# Edits to a minibinder against CbiX

The target was the cobalamin (vitamin B12) biosynthesis protein CbiX from Negativicutes.

Target sequence: MMNIGIVVLGHGSRASVGEANQVVFQVTDMVKARAGHDLVETAIMNRKSGLQDLPGAVRKLIARGARRVIIVPMFFANGMHIQSDIPEEINALKQEFPDVAITMTPHIGADPRIADILMERVQEVL

Starting binder sequence: HRHATPEDVRALGDRVETFLRALRREVAGDPEFLKEVEELRRDLAEVRGSDDSPDEQVFLLKNVMDMAADLLVLSRLVAAAEAAQ

A model of the two together, with the target as the first chain:
Amino acid sequence: MMNIGIVVLGHGSRASVGEANQVVFQVTDMVKARAGHDLVETAIMNRKSGLQDLPGAVRKLIARGARRVIIVPMFFANGMHIQSDIPEEINALKQEFPDVAITMTPHIGADPRIADILMERVQEVL
Amino acid sequence: HRHATPEDVRALGDRVETFLRALRREVAGDPEFLKEVEELRRDLAEVRGSDDSPDEQVFLLKNVMDMAADLLVLSRLVAAAEAAQ
């Protein structure tokens, strides 16, 4: 998948180095390992984090040769940003880069694998 | 795209605060979730006390609300998993 860029998109927090921000980067590293390439970037929605935002992540991937960019929201709820600001940012990026395919996946939601993880953690303390 | 007014900021901030109070009551028996709710209440207070523009404050208030909504989903998944035991 040498020409496909992936953005792992998280909420983030005001604390620029808080655990919530670090988890997004940790998951991004896991995605890189599974994808077998380095065209994978983290984006943080919280503008007070001081960390890379969604337009920044997408532009970086395109500059590194991505011609298709897939944005994966690491969210459980269908929140306010996913319904408004994220589509607007994506539309602006599509206008800036008309030759690049930019799409967003569904968010994680209530995936059965999350329930599997939770049950494993419950088992650990029984 | 319309610009947010100070009244838009106040109204959204009040909605987030109301949601966080309800969430705090729901997770009161779980110290880890309660800690996360208190962090979100701090984030809310920092946004509401900031001198950011109304548009930026609305953007940041959406961020707090979305994290609170995620925390609610996760807390209910944990409760469901525990009930299955």

None of these binders was made or assayed, and all structures and binding outcomes are computed predictions.

## Mutant 1: D70N

The D70N mutant, edited in the binder's third helix, was predicted to bind far worse than the starting design, which remained the baseline. Asp70 had hydrogen-bonded to target His11 and the backbone of target Phe76 and Ala77. Asn70 kept these bonds but lost contact with target Phe75, and binder Asn63 lost its hydrogen bonds to target His11 and Asn46. A charged carboxylate may suit this target loop better than a neutral amide of similar shape.

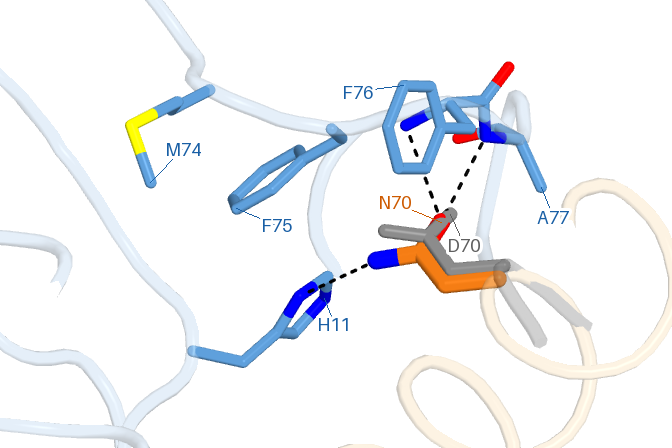
D70N is shown with target His11, Phe75, Phe76 and Ala77, with the old side chain in gray, the new one in orange and target residues in blue. Each close-up shows one of several predicted models, with close polar atoms joined by dashes; the description keeps to bonds found in a majority of the models.

## Mutant 2: L77G

L77G, further along helix 3, left predicted binding about the same and was not kept. Leu77 had only grazed target Ile114 and Leu118, so there was little packing to lose. Binder Asn63 lost the same hydrogen bonds as in mutant 1, suggesting that their loss was not the main problem there.

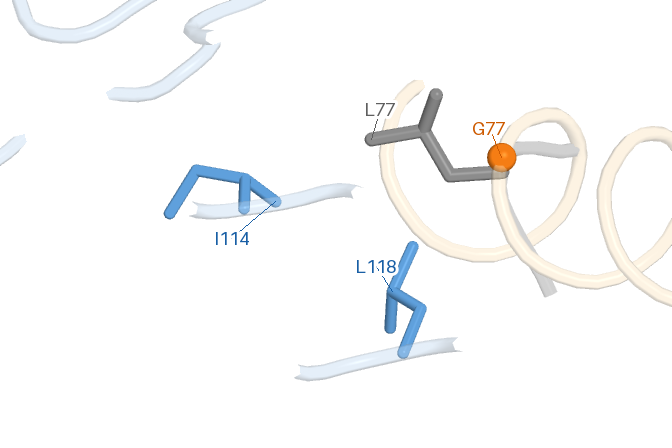
L77G is shown beside target Ile114 and Leu118.

## Mutant 3: E56A

With E56A in helix 3, the design was predicted to bind about as well as the baseline, which stayed in place. Alanine gave up the salt bridge from Glu56 to target Arg47 and made no lasting contact of its own. That ion pair therefore appeared dispensable.

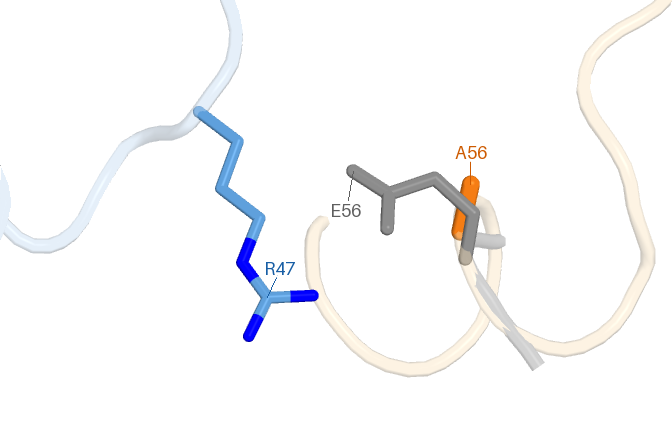
E56A is shown beside target Arg47.

## Mutant 4: D70I/L74F

The helix 3 edits D70I/L74F gave a mutant that was predicted to bind far worse and was discarded. It could not be placed reliably on the target, so its contacts were unknown. Isoleucine cannot reproduce the side-chain hydrogen bonds of Asp70, a plausible cause, although enlarging Leu74 beside target Phe76 may also have contributed.

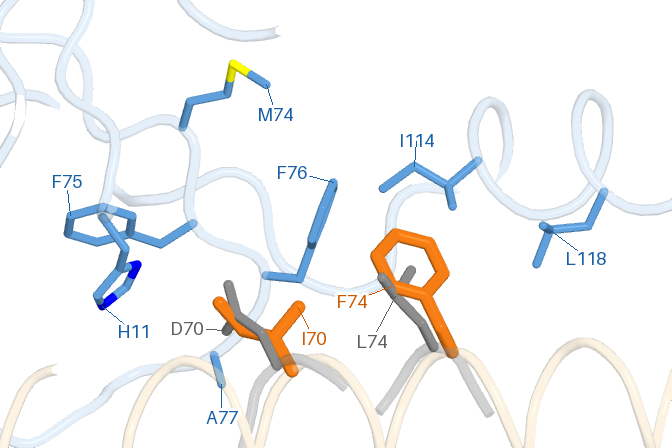
D70I/L74F is shown with target His11, Phe75, Phe76, Ala77 and Leu118.

## Mutant 5: F59L/N63R

F59L/N63R, also in helix 3, was predicted to bind much worse and was dropped. In the baseline, Phe59 lay against target Met45, Arg47, His81 and Asp85, while Asn63 hydrogen-bonded to target Asn46 and the His11 backbone. The mutant had no dependable bound arrangement. Lost aromatic packing or crowding by the long arginine could have been responsible.

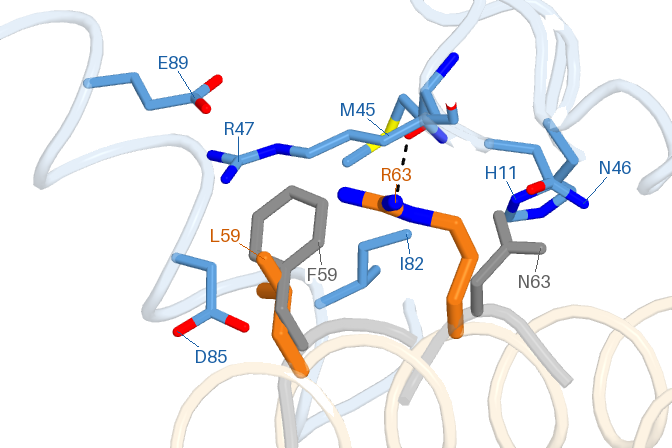
F59L/N63R is shown with target His11, Met45, Asn46, Arg47 and Asp85.

## Mutant 6: D52Q/E56N/N63Y

Combining the loop edit D52Q with E56N/N63Y in helix 3 made predicted binding far worse, and the starting design remained the baseline. The edits neutralized the partners of target Lys48 and Arg47 and put a large ring at position 63. No trustworthy complex emerged. Since Glu56 had seemed dispensable, tyrosine's bulk or the lost Asp52 charge was the likelier cause.

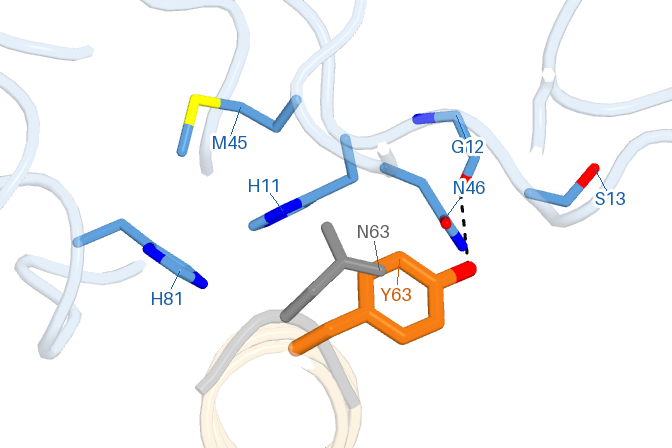
N63Y is shown with target His11, Gly12, Asn46 and His81.

## Mutant 7: R24E/L60E

The R24E/L60E mutant was predicted to bind better and became the baseline. In helix 3, Leu60 had rested against target Lys48. Glu60 preserved that contact and added a salt bridge to target Arg14, although binder Glu56 lost its bridge to target Arg47. Position 24, in helix 1, had no persistent target contact before or after. An acid facing this basic patch was the most direct explanation, but neither edit was tried alone.

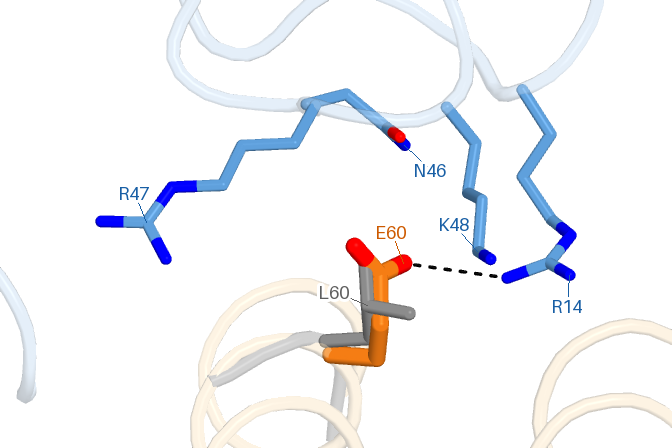
L60E is shown with target Arg14, Asn46, Arg47 and Lys48.

## Mutant 8: L12Y/L77R

On the new baseline, L12Y/L77R was predicted to bind far worse and was rejected. Leu12 in helix 1 had packed against target Met80, whereas Tyr12 hardly reached it, and binder Met65 lost its contact with Met80 too. Arg77 in helix 3 added a hydrogen bond to the backbone of target Ala110 and contacts with target Ala115 and Leu118. Disturbed packing around Met80, or a charge on a nonpolar surface, may have outweighed these additions.

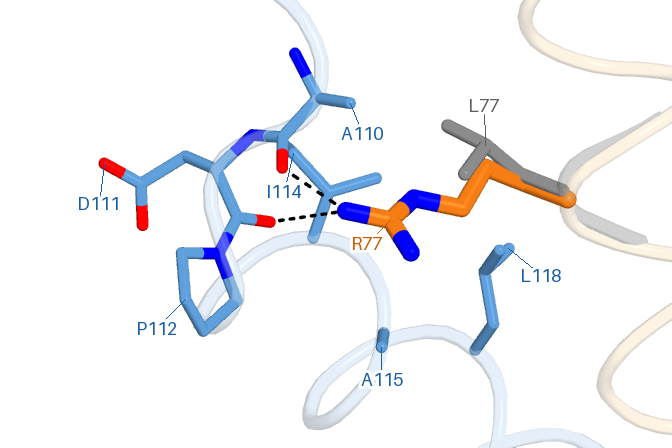
L77R is shown with target Ala110, Ile114, Ala115 and Leu118.

## Mutant 9: M67V

The single helix 3 edit M67V yielded a design predicted to bind better, and it was carried forward. Both methionine and valine lay against target His11, and no contact was gained, so the contacts did not explain the improvement. A shorter, less flexible side chain may have fitted there more economically.

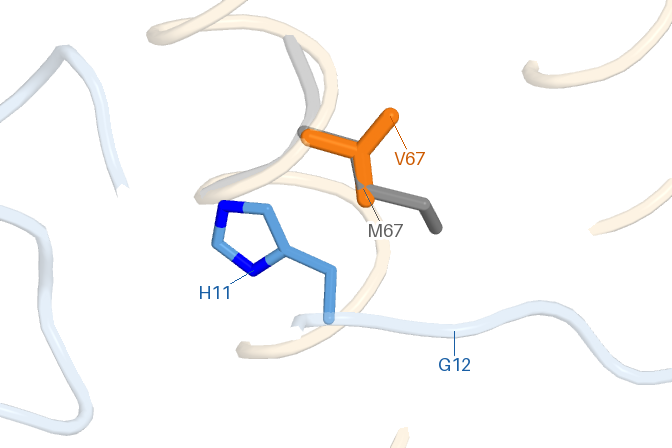
M67V is shown beside target His11 and Gly12.

## Mutant 10: D66N

With D66N in helix 3, the binder was predicted to bind far worse, and Asp66 was retained. The aspartate had hydrogen-bonded to the backbone of target Met80 and His81. Asn66 still lay against target Gly79 and Met80 but lost the bond to His81, as did the backbone of binder Asn63. As at position 70, the target backbone seemed to favor a carboxylate, in which both oxygens can accept hydrogen bonds.

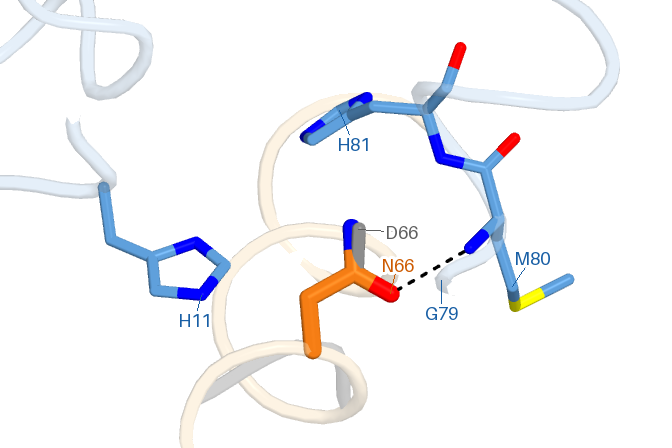
D66N is shown with target His11, Gly79, Met80 and His81.

## Mutant 11: H1K

H1K, at the binder's amino terminus, made no appreciable difference to predicted binding and was not adopted. Neither histidine nor lysine engaged the target consistently from this loop position.

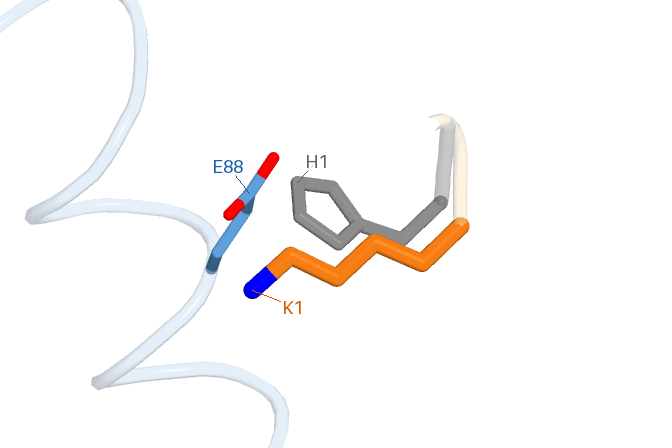
H1K is shown with target Glu88.

## Mutant 12: L12F/E60P/A81I

L12F/E60P/A81I was predicted to bind much worse, leaving the baseline unchanged. Phe12 in helix 1 still touched target Met80, and Ile81, late in helix 3, gained packing against target Ala115, Leu118 and Met119. Pro60, however, lost the glutamate's salt bridge to target Arg14 and its contact with target Lys48. Proline also tends to distort helices, making it the leading suspect, though its effect was not isolated.

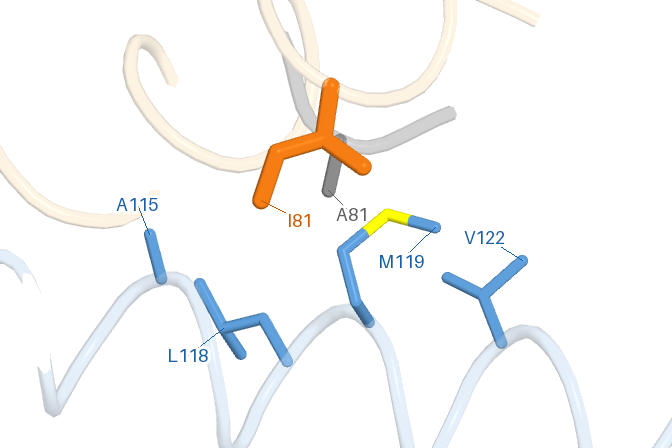
A81I is shown with target Ala115, Leu118, Met119 and Val122.

## Mutant 13: F59R

The helix 3 mutant F59R was predicted to bind worse and was set aside. Arg59 formed a salt bridge with target Glu89 but gave up the ring's packing against target Met45, His81 and Asp85. It also brought a positive charge close to target Arg47. The new ion pair apparently did not make up for the lost packing and likely repulsion.

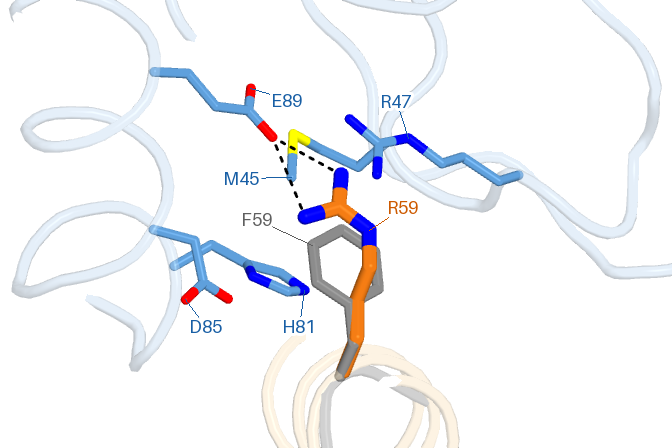
F59R is shown with target Met45, Arg47, His81, Asp85 and Glu89.

## Mutant 14: F59Y/N63H/V67Q

Together, the helix 3 edits F59Y/N63H/V67Q made predicted binding far worse, and the baseline stood. Tyr59 kept the aromatic packing and hydrogen-bonded to the backbone of target Met45. His63 contacted target His11 and Asn46 but lost asparagine's side-chain bond to target His81, while Gln67 bonded to the backbone of target Gly12. Binder Glu60 lost contact with target Lys48. Despite the new hydrogen bonds, the larger residues at positions 63 and 67 may have crowded the His11 region.

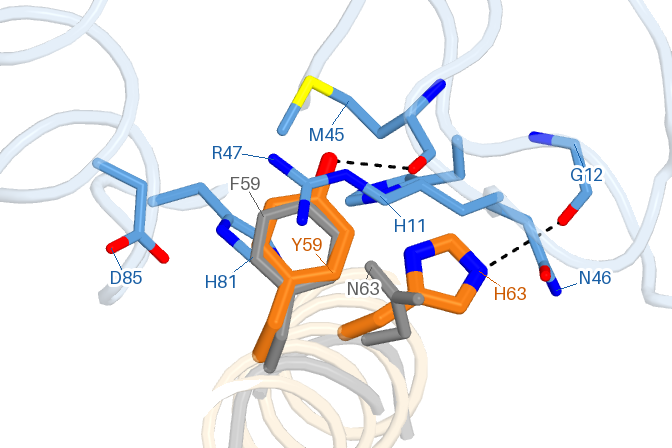
F59Y/N63H is shown with target His11, Met45, Asn46, Arg47 and His81.

## Mutant 15: R15K/F59Y/N63D

R15K/F59Y/N63D was predicted to bind better, and all three edits entered the baseline. In helix 1, Lys15 lost arginine's marginal contact with target Met80. In helix 3, Tyr59 again bonded to the backbone of target Met45, while Asp63 kept the hydrogen bonds to target His81 and packed against target Asn46. Aspartate preserves asparagine's size and adds a charge that may suit the nearby basic residues. No single edit could be credited, but the result suggested that tyrosine alone had not caused the decline in mutant 14.

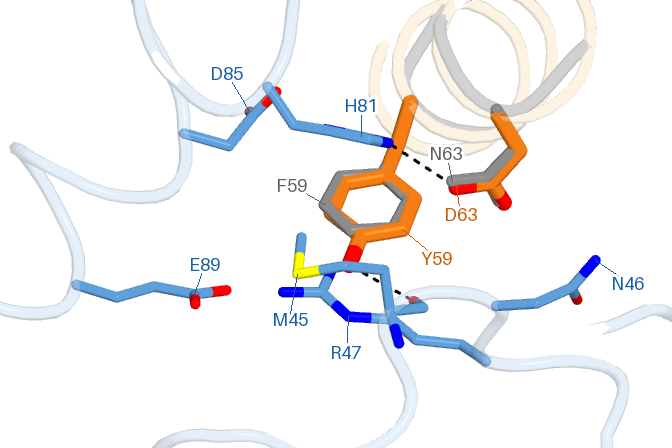
F59Y/N63D is shown with target Met45, Asn46, Arg47, His81 and Asp85.

## Mutant 16: L12M/L74Q

Predicted binding was essentially unchanged by L12M/L74Q, which was not carried forward. Met12 in helix 1 maintained the contact with target Met80, and Gln74 in helix 3 maintained the one with target Phe76. Both sites seemed to accept a flexible side chain of roughly leucine's size, even a polar one at position 74.

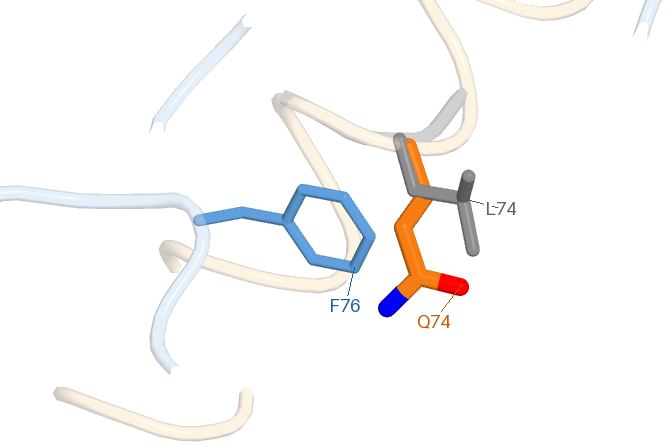
L74Q is shown beside target Phe76.

## Mutant 17: E46Q/L74F/L77Y

The E46Q/L74F/L77Y mutant was predicted to bind worse and was not kept. In helix 2, Gln46 replaced a salt bridge to target Arg14 with a hydrogen bond. In helix 3, both new rings touched target Phe76 and Leu118, and Tyr77 bonded to the backbone of target Gly109 and Ala110, while binder Val78 lost contact with Leu118. The lost charge, the added bulk or both could have accounted for the decline.

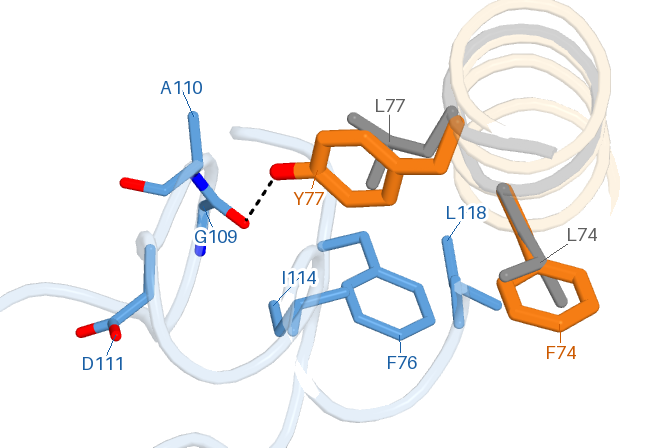
L74F/L77Y is shown with target Phe76, Gly109, Ala110, Ile114 and Leu118.

## Mutant 18: V78S

With V78S in helix 3, the design was predicted to bind about as well as the baseline, which was retained. Val78 had packed against target Leu118, whereas the smaller, polar serine only brushed it. This hydrophobic contact appeared to contribute little.

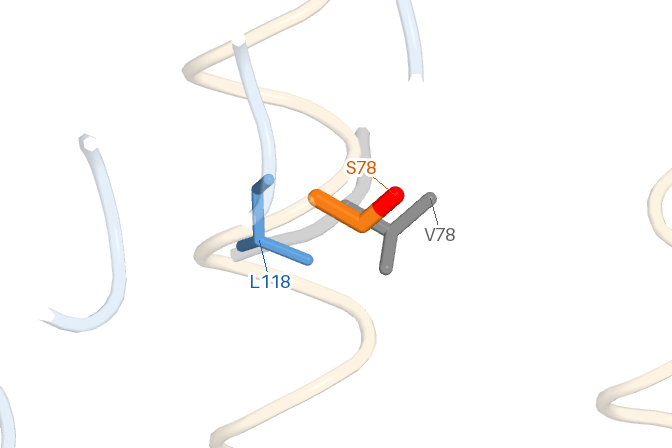
V78S is shown beside target Leu118.

## Final design: R15K/R24E/F59Y/L60E/N63D/M67V

The best design was mutant 15, which also carried the edits of mutants 7 and 9. It was predicted to bind far better than the starting design, and its interface was modelled with confidence.

Final binder sequence: HRHATPEDVRALGDKVETFLRALEREVAGDPEFLKEVEELRRDLAEVRGSDDSPDEQVYELKDVMDVAADLLVLSRLVAAAEAAQ

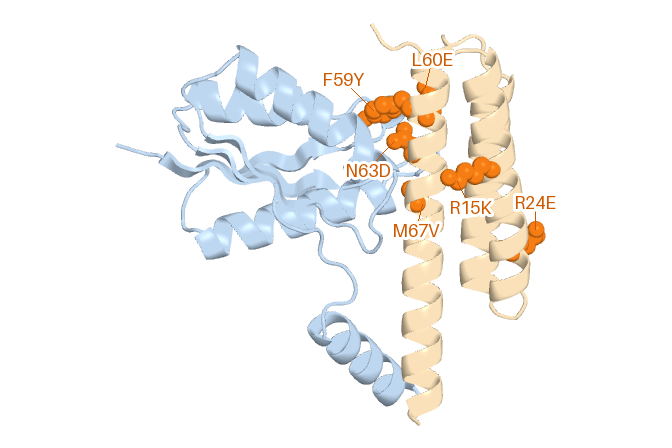
The whole final complex is shown with the target in pale blue, the binder in pale orange and the side chains that differ from the start as orange spheres.

## What the predictions favored

The predictions favored a binder whose third helix presented Asp66 and Asp70 to the target backbone at Met80 and His81 and at Phe76 and Ala77, respectively. Even asparagine was strongly disfavored at either position. Nearby, they favored an aromatic ring over arginine at binder position 59, against target Met45, Arg47 and His81, and valine over methionine at position 67, against target His11. Position 63 fared best with a compact aspartate or asparagine. Every mutant with a larger residue there was predicted to bind far worse, although each carried other edits.

Around this center, the best design faced target Arg14 and Lys48 with acids, including Glu46, Asp52 and Glu60, and covered target Met80 with the nonpolar Leu12 and Met65. Binder positions 56, 77 and 78 tolerated smaller side chains, and mutants that included added bulk at 74, 77 or 81 brought no predicted benefit, even where they gained contacts. On the less direct evidence of combined edits, the predictions also argued against proline at position 60 and aromatic rings at position 12.